# Changing an antibody Fv against an RNA-binding S4 domain protein

The target is an RNA-binding S4 domain-containing protein from Pseudomonadota.

Target sequence: MVAADAVRIDKLLWFLRLSKSRSQAQGLIAEGHVRLNGKRVEKSSIEARIGDILTLPRGEGAIAVRVDAMPSRRGPATEARACYSEI

Starting Fv, numbered sequentially along each chain: VH: EVQLVQSGAEVKKPGESLKISCKGSGYNFILFDIGWVRQMPGKGLEWMGIIGPLDSDTRYSPSFQGQVTISADKSITTAYLQWSSLKASDTAMYYCARNSAFYGLNYWGQGTLVTVSS VL: DIVMTQTPLSSPVTLGQPASISCRSSQSVVRSYGGNGLSWLQQRPGQPPRLLIYDVSKRYSGVPDRFSGSGAGTDFTLKISRVEAEDVGVYYCMQSRKLISTFGGGTKVEIK

Predicted starting complex, target first:
């Protein structure tokens, strides 16, 4: 695992509980439904850092979040929510 | 409520330029892609292209690549479809629609009728 | 591009009788992030299209239960259990597995 200041975007979405699985995150990215700092990303290996803004689908809608802290695991929902802010 | 309101009907001559609009309201405009769909008189639906208003990432159907320009102005929550030189064959109804990753094109504008005749 | 092929092109039906519309995709519509990118749209005369069915079989908000969708793989069906006068129009299948959507050629439902 890379040191805490950069994490693959597919893993990060999964850790933040913004996807149900890492495979779902990879699928959302591959099909062009995820943005990093406003730019559409299609490679799951692209890394994200604290301060980055992620845009992704949620239900019928979509959300944008800022990464406030880098999670080291997929923990409970309260731990995940502490790592980002909806904007 | 989510609404997509399109600009009014247009009557144009071949060779003229045109820019039609689709204004989104009732949602955060920059979070959703907007697609454009053509319907020629008496024909079915044809997907033209899609734009992400946040980054202006634009993808065209091969049939429409180079034929039209899709753009957006996020400051006024509006997407555009534009021709530099209209042809009679551009006569059609044009719809905008909001795209969802899980639902597809689930919100549609009322349509803009474009008539191109000499 | 994923090609969508609809049959029949026209479906004249007697009021109160069922209608069935078929759609075939050239590739799988299963989304790698879950669900199926197969929808049905209705376009009543003079109106924009509206979403009826998504994810093969799920009715969108406000859609009557006489509309049902089914299918698997690349073969899909829209059924109207009892056609009403307000159901006259053109029905399209749509794939949205890919960011670039594609439509079937449409099926005109009309009262005979």
């Amino acid at each position: 695992m890379v040191a805490a200041d950069a994490v693959r975007i597919d893993k990060l979405l999964w850790f933040l509980r913004l996807s149900k699985s890492r495979s779902q995150a990879q699928g959302l990215i591959a099909e062009g439904h995820v943005r990093l700092n406003g730019k559409r990303v299609e490679k799951s290996s692209i890394e994200a850092r604290i301060g980055d803004i992620l845009t992704l689908p949620r239900g019928e809608g979509a959300i944008a979040v800022r990464v406030d802290a880098m999670p080291s695991r997929r923990g409970p929902a309260t731990e995940a929510r502490a790592c980002y802010s909806e904007i | 409520e989510v609404q997509l309101v399109q600009s009014g009907a247009e009557v144009k001559k071949p060779g003229e330029s045109l820019k039609i609009s689709c204004k989104g309201s009732g949602y955060n405009f920059i979070l959703f892609d907007i697609g454009w769909v053509r319907q020629m008189p008496g024909k079915g639906l044809e997907w033209m292209g899609i734009i992400g208003p946040l980054d202006s990432d634009t993808r065209y159907s091969p049939s429409f690549q180079g034929q039209v320009t899709i753009s957006a102005d996020k400051s006024i929550t509006t997407a555009y479809l534009q021709w530099s030189s209209l042809k009679a064959s551009d006569t059609a109804m044009y719809y905008c629609a909001r795209n969802s990753a899980f639902y597809g094109l689930n919100y549609w504008g009322q349509g803009t009728l474009v008539t191109v005749s000499s | 591009d994923i090609v969508m092929t609809q049959t029949p092109l026209s479906s004249p039906v007697t009021l109160g009788q069922p209608a069935s519309i078929s759609c075939r995709s050239s590739q799988s519509v299963v989304r790698s992030y879950g669900g199926n990118g197969l929808s049905w749209l209705q376009q009543r005369p003079g109106q924009p299209p509206r979403l009826l069915i998504y994810d093969v079989s799920k009715r969108y908000s406000g859609v009557p239960d006489r509309f049902s969708g089914s299918g698997a793989g690349t073969d899909f069906t829209l059924k109207i259990s009892r056609v009403e006068a307000e159901d006259v129009g053109v029905y399209y299948c749509m794939q949205s597995r890919k960011l670039i959507s594609t439509f079937g050629g449409g099926t005109k439902v009309e009262i005979k």

All structures and binding outcomes here are computed predictions, not measurements.

## VH F102Q

What happens when glutamine replaces VH Phe102 in CDR-H3? Predicted affinity decreases, so the starting design remains the current lead.

The phenyl ring rests against target Pro57, whereas glutamine only grazes target Gly59 and Glu60. VH Asn106 and Tyr107 also lose their hydrogen bonds to target Glu60. A flexible amide seems a poor substitute for the flat, nonpolar ring.

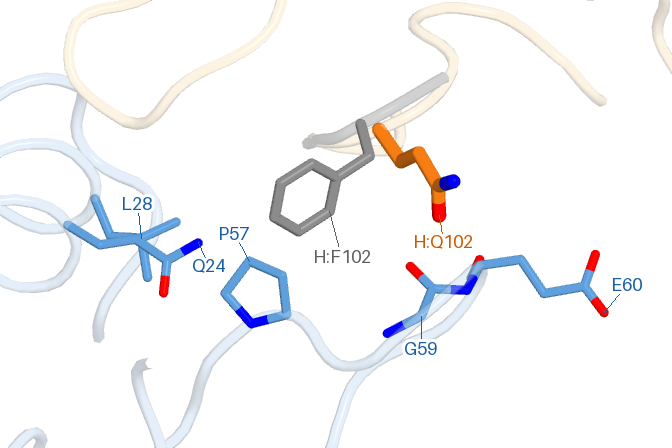
VH F102Q, with the old side chain gray, the new one orange, and target Gln24, Leu28, Pro57, Gly59 and Glu60 blue. Dashes in these pictures mark polar contacts in a single prediction; the discussion ignores those that don't recur across predictions.

## VH G52V

How does valine fare in place of VH Gly52 in CDR-H2? This variant is expected to be a much weaker binder.

Glycine lies just within reach of target Arg35 and Arg40. The variant cannot be placed reliably on the target, so crowding of these arginines by the branched side chain is only a possibility.

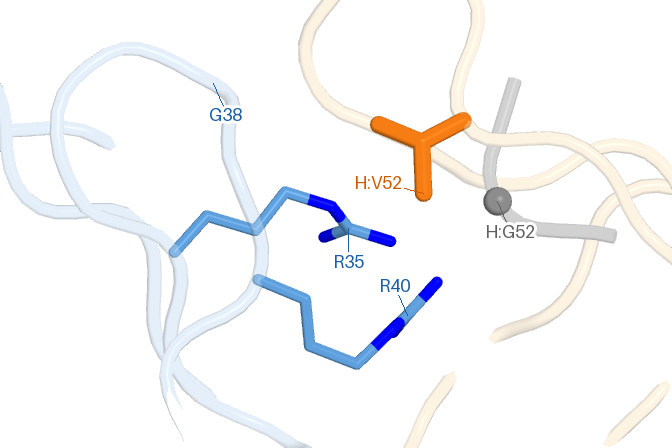
VH G52V beside target Arg35, Gly38 and Arg40.

## VL Y33T

What if VL Tyr33 in CDR-L1 becomes threonine? Predicted affinity increases, and the variant becomes the current lead.

Tyrosine touches target Gly27, Leu28, Glu31 and His33, and hydrogen-bonds to His33 and, through its backbone, to target Gln24. The smaller threonine sits against Gln24 and Leu28 on the target helix, and the pose shifts. VH Leu31 now reaches target Ala64, and VH Asp57 replaces VH Asp55 in pairing with target Arg35, while VH Asp33 loses its salt bridge to target Arg40. The benefit may come from this overall resettling.

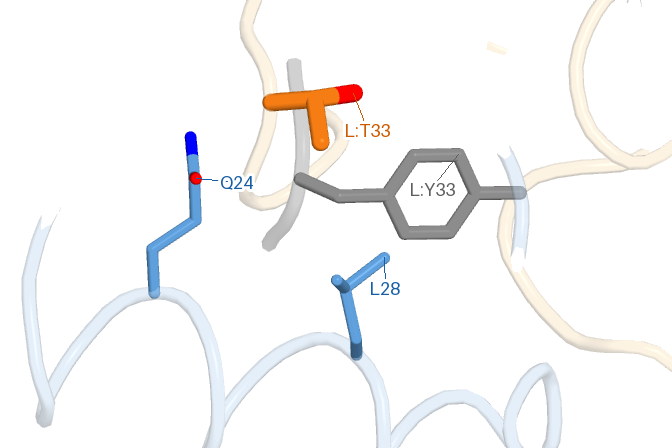
VL Y33T with target Gln24 and Leu28, the old binder overlaid on the new pose.

## VH L31F

What does phenylalanine do in place of VH Leu31 in CDR-H1? It sharply decreases predicted affinity.

Leucine nestles against a nonpolar stretch of target strand, Ala62, Ile63 and Ala64. No dependable pose emerges with phenylalanine. Both side chains are hydrophobic, so the ring's bulk or rigidity may be the problem.

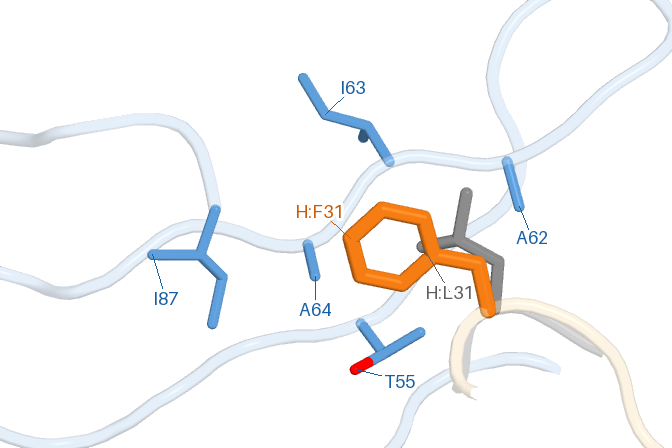
VH L31F overlaid on the earlier design's pose, with target Thr55, Ala62, Ile63, Ala64 and Ile87.

## VH A101W

How does the design respond to tryptophan at VH Ala101 in CDR-H3? A weaker binder is expected.

Alanine lies against target His33 and Pro57. Tryptophan keeps both and adds hydrogen bonds to the backbone of target Gly59 and Gly61, but VL Arg97 loses its packing against target Glu31. Accommodating the indole may cost more than the new bonds return.

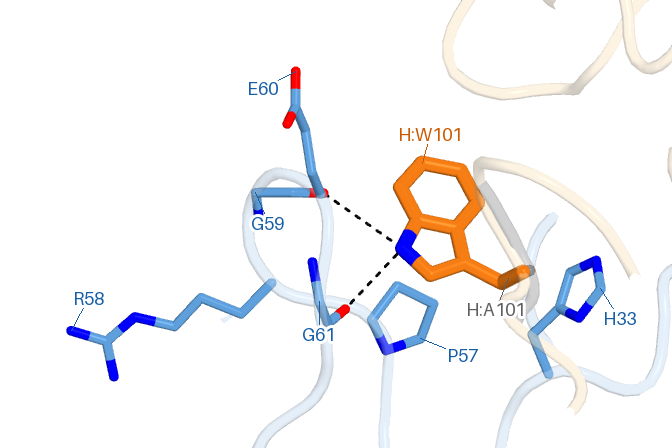
VH A101W among target His33 and Pro57 through Gly61.

## VL S32P

What follows from replacing VL Ser32 in CDR-L1 with proline? Modelled affinity decreases.

Serine touches target Gly27 and hydrogen-bonds to target Glu31 through both side chain and backbone. Proline contacts target Gly27, Ala30 and Glu31, but has neither a hydroxyl nor a backbone NH to donate. The pose also shifts, separating VH Leu31 from target Ala64. Either loss could contribute.

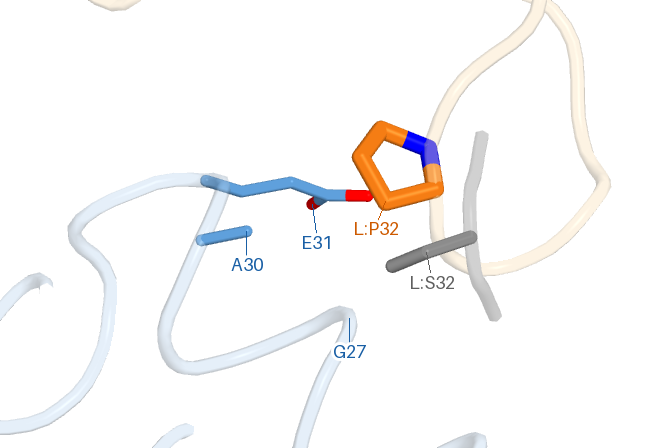
VL S32P with target Gly27, Ala30 and Glu31, the old binder overlaid on the new pose.

## VH L54V

Does it matter if VH Leu54 in CDR-H2 becomes valine? It does: the variant is expected to bind more weakly.

Both side chains meet Gly38 in a target loop. Nearby, VH Pro53 gains contact with target Arg35, and VH Asp55 loses contact with target Gly38. These small differences do not clearly explain the result.

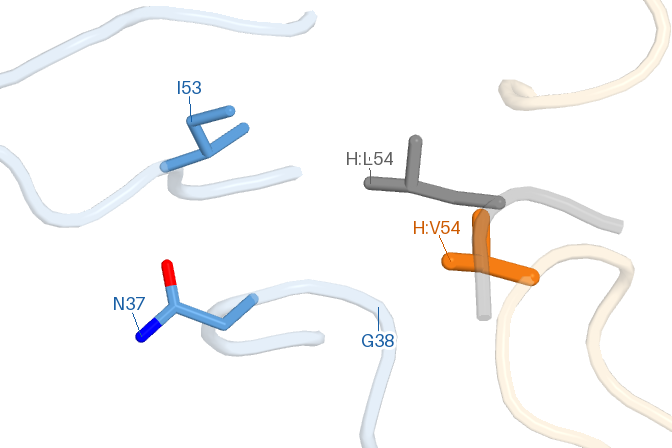
VH L54V near target Asn37, Gly38 and Ile53.

## VH F102R

What about arginine at VH Phe102? Predicted affinity decreases steeply.

In the current lead, the ring lies against target Glu60. Arginine could in principle pair with that acid, yet the variant has no trustworthy pose. A nearby opposite charge does not appear to make up for losing the ring.

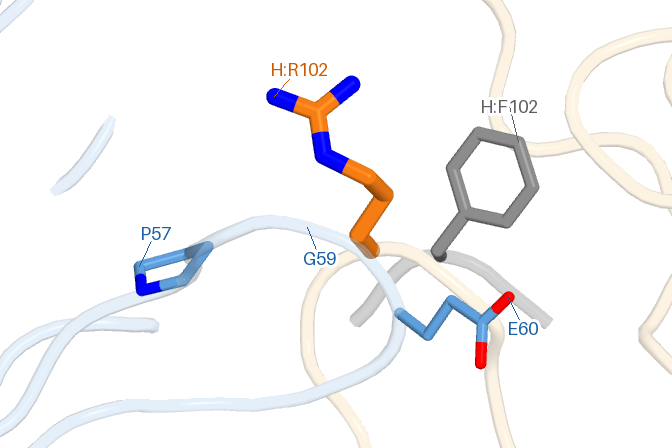
VH F102R alongside target Pro57, Gly59 and Glu60.

## VH F102M

How does methionine compare with VH Phe102? It is expected to make a far weaker binder.

Methionine keeps the contact with target Glu60 and adds target Gly59. Elsewhere, salt bridges rearrange: VH Asp55 takes over target Arg35 from VH Asp57, and VH Asp33 regains target Arg40. Hydrophobicity alone seems insufficient at VH 102, which points to the ring's shape.

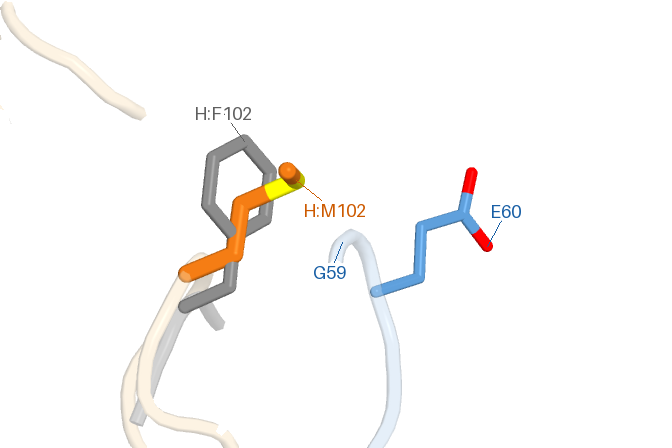
VH F102M next to target Gly59 and Glu60.

## VH A101D

What is the effect of aspartate at VH Ala101? Computed affinity decreases.

Aspartate retains alanine's contacts with target His33 and Pro57, adding a hydrogen bond to His33 and a salt bridge to target Arg40. Meanwhile, VH Asp57 loses its bridge to target Arg35, and VL Arg97 its packing against target Glu31. As with tryptophan, local gains may be outweighed by disturbance elsewhere.

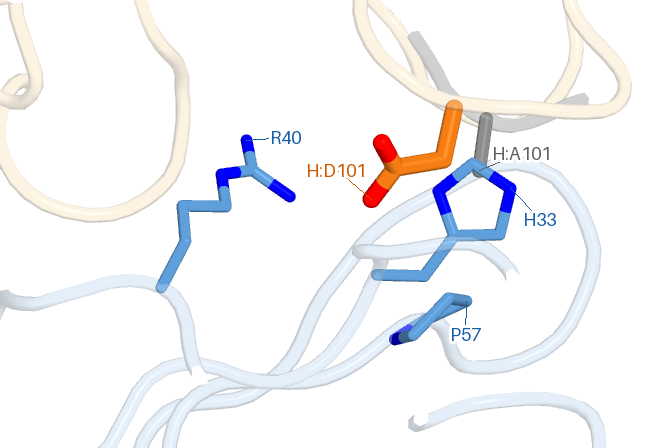
VH A101D with target His33, Arg40 and Pro57.

## VH F102D

And if aspartate replaces VH Phe102 instead? A much weaker binder is predicted.

The change removes the ring beside target Glu60 and introduces a like charge. Repulsion could add to the loss of packing, though the pose is too uncertain to show it.

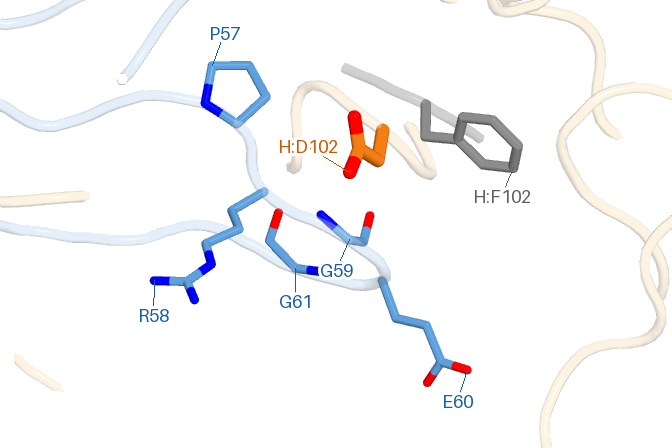
VH F102D beside the target stretch from Pro57 to Gly61.

## VL K98T

What happens when VL Lys98 in CDR-L3 becomes threonine? The variant's predicted affinity decreases.

Lysine only skims target Glu31 and His33. Threonine makes closer contact with Glu31, but neighboring VL Arg97 loses its packing there, and VH Asp57 parts from target Arg35 and Lys39. Removing a positive charge near the glutamate may also matter.

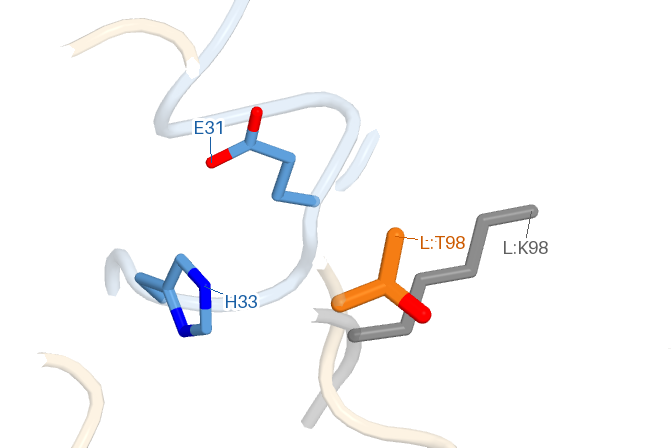
VL K98T near target Glu31 and His33.

## VL R31G

How does glycine serve in place of VL Arg31 in CDR-L1? Predicted affinity decreases greatly.

Neither residue does more than brush target Glu31. However, VL Thr33 leaves target Gln24 and Leu28 for target Pro57, and VL Leu99 loses target Gly32. Arginine may help hold the loop's shape or attract the glutamate, despite making little direct contact.

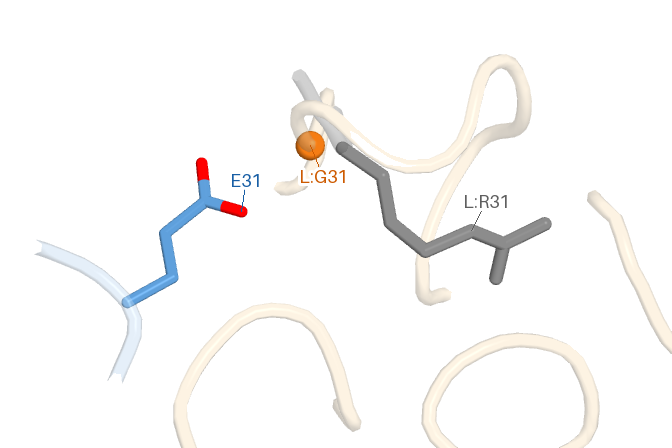
VL R31G with target Glu31.

## VH F102E

Where does glutamate at VH Phe102 leave the design? It is expected to be a far weaker binder.

The ring's contact with target Glu60 disappears, and glutamate scarcely reaches target Gly59. VH Leu31 also comes away from target Ala62, Ile63 and Ala64. Charge repulsion is plausible, but loss of the aromatic ring is what the replacements at VH 102 share.

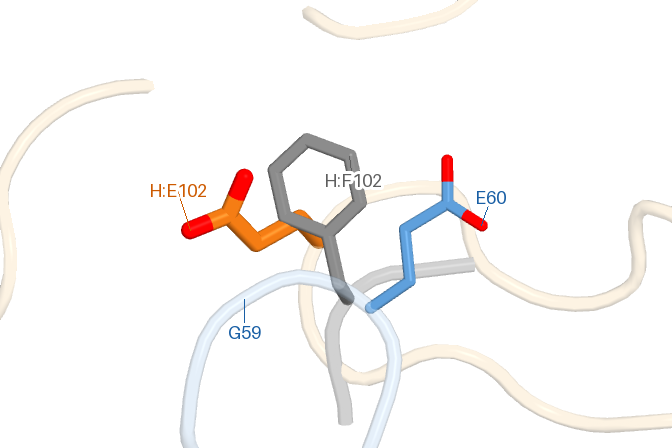
VH F102E beside target Gly59 and Glu60.

## VH A101F

What does phenylalanine bring in place of VH Ala101? It brings a large decrease in predicted affinity.

The ring keeps alanine's contacts with target His33 and Pro57 and also reaches target Leu28. The site seems to prefer a small residue, but the contacts explain neither the drop nor why the larger tryptophan costs less.

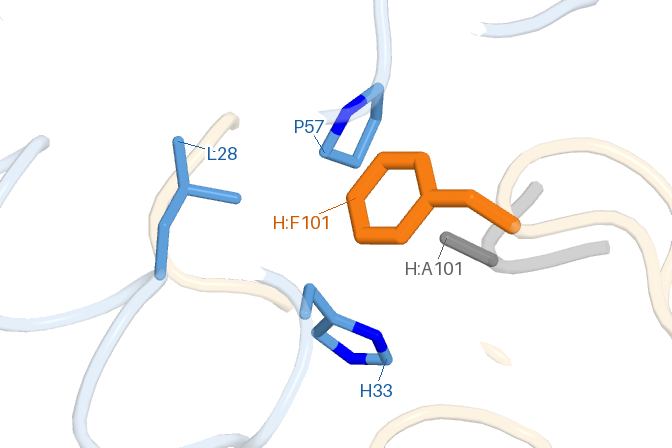
VH A101F among target Leu28, His33 and Pro57.

## VH D55L

What if leucine replaces VH Asp55 in CDR-H2? The variant is expected to be a stronger binder and becomes the current lead.

Aspartate touches target Gly38 and forms a salt bridge with target Lys39. Leucine gives up that bridge and lies against target Asn37 and Gly38. Surface salt bridges often yield little once the cost of shedding water is paid, so nonpolar coverage of this loop may be worth more.

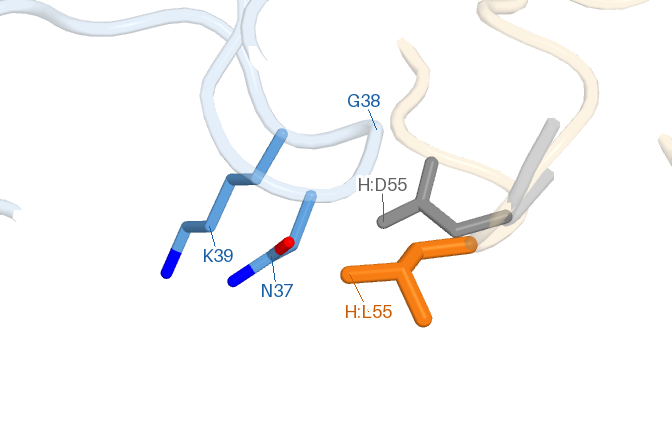
VH D55L with target Asn37, Gly38 and Lys39.

## What the predictions favor

The best design overall carries VL Y33T and VH D55L. It is expected to bind more strongly than the start, and its interface is modelled with moderate confidence.

Final Fv: VH: EVQLVQSGAEVKKPGESLKISCKGSGYNFILFDIGWVRQMPGKGLEWMGIIGPLLSDTRYSPSFQGQVTISADKSITTAYLQWSSLKASDTAMYYCARNSAFYGLNYWGQGTLVTVSS VL: DIVMTQTPLSSPVTLGQPASISCRSSQSVVRSTGGNGLSWLQQRPGQPPRLLIYDVSKRYSGVPDRFSGSGAGTDFTLKISRVEAEDVGVYYCMQSRKLISTFGGGTKVEIK

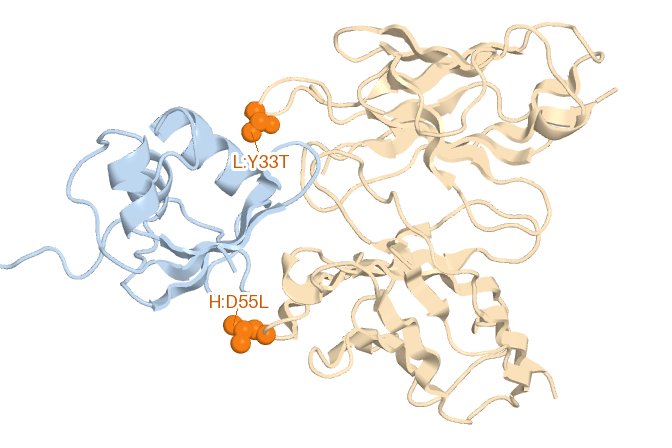
The final complex, with the target pale blue, the binder pale orange, and the side chains changed by VL Y33T and VH D55L as orange spheres.

Against the target's Ala62 to Ala64 strand, the predictions favor leucine over phenylalanine at VH 31. In CDR-H3, they favor a small alanine at VH 101 against target His33 and Pro57, and an aromatic phenylalanine at VH 102 against target Glu60, to which VH Tyr103 hydrogen-bonds.

Around target Asn37 and Gly38, they favor leucines at VH 54 and 55, with glycine kept at VH 52. Charge pairs flank this patch in the model, though their final binder partners were never varied: VH Asp33 and Asp57 meet target Arg35, and VH Arg59 meets target Glu42.

Along the target helix, they favor a compact threonine at VL 33 and a hydrogen-bonding serine at VL 32. VL Arg97 pairs with target Glu31, with the basic VL Arg31 and Lys98 kept nearby.

The predictions argue against enlarging VH 31, 52 or 101, shortening VH 54, removing the ring at VH 102, or placing glycine at VL 31 or proline at VL 32. They also caution against judging a change by its new contacts, since several variants gain them while losing predicted affinity.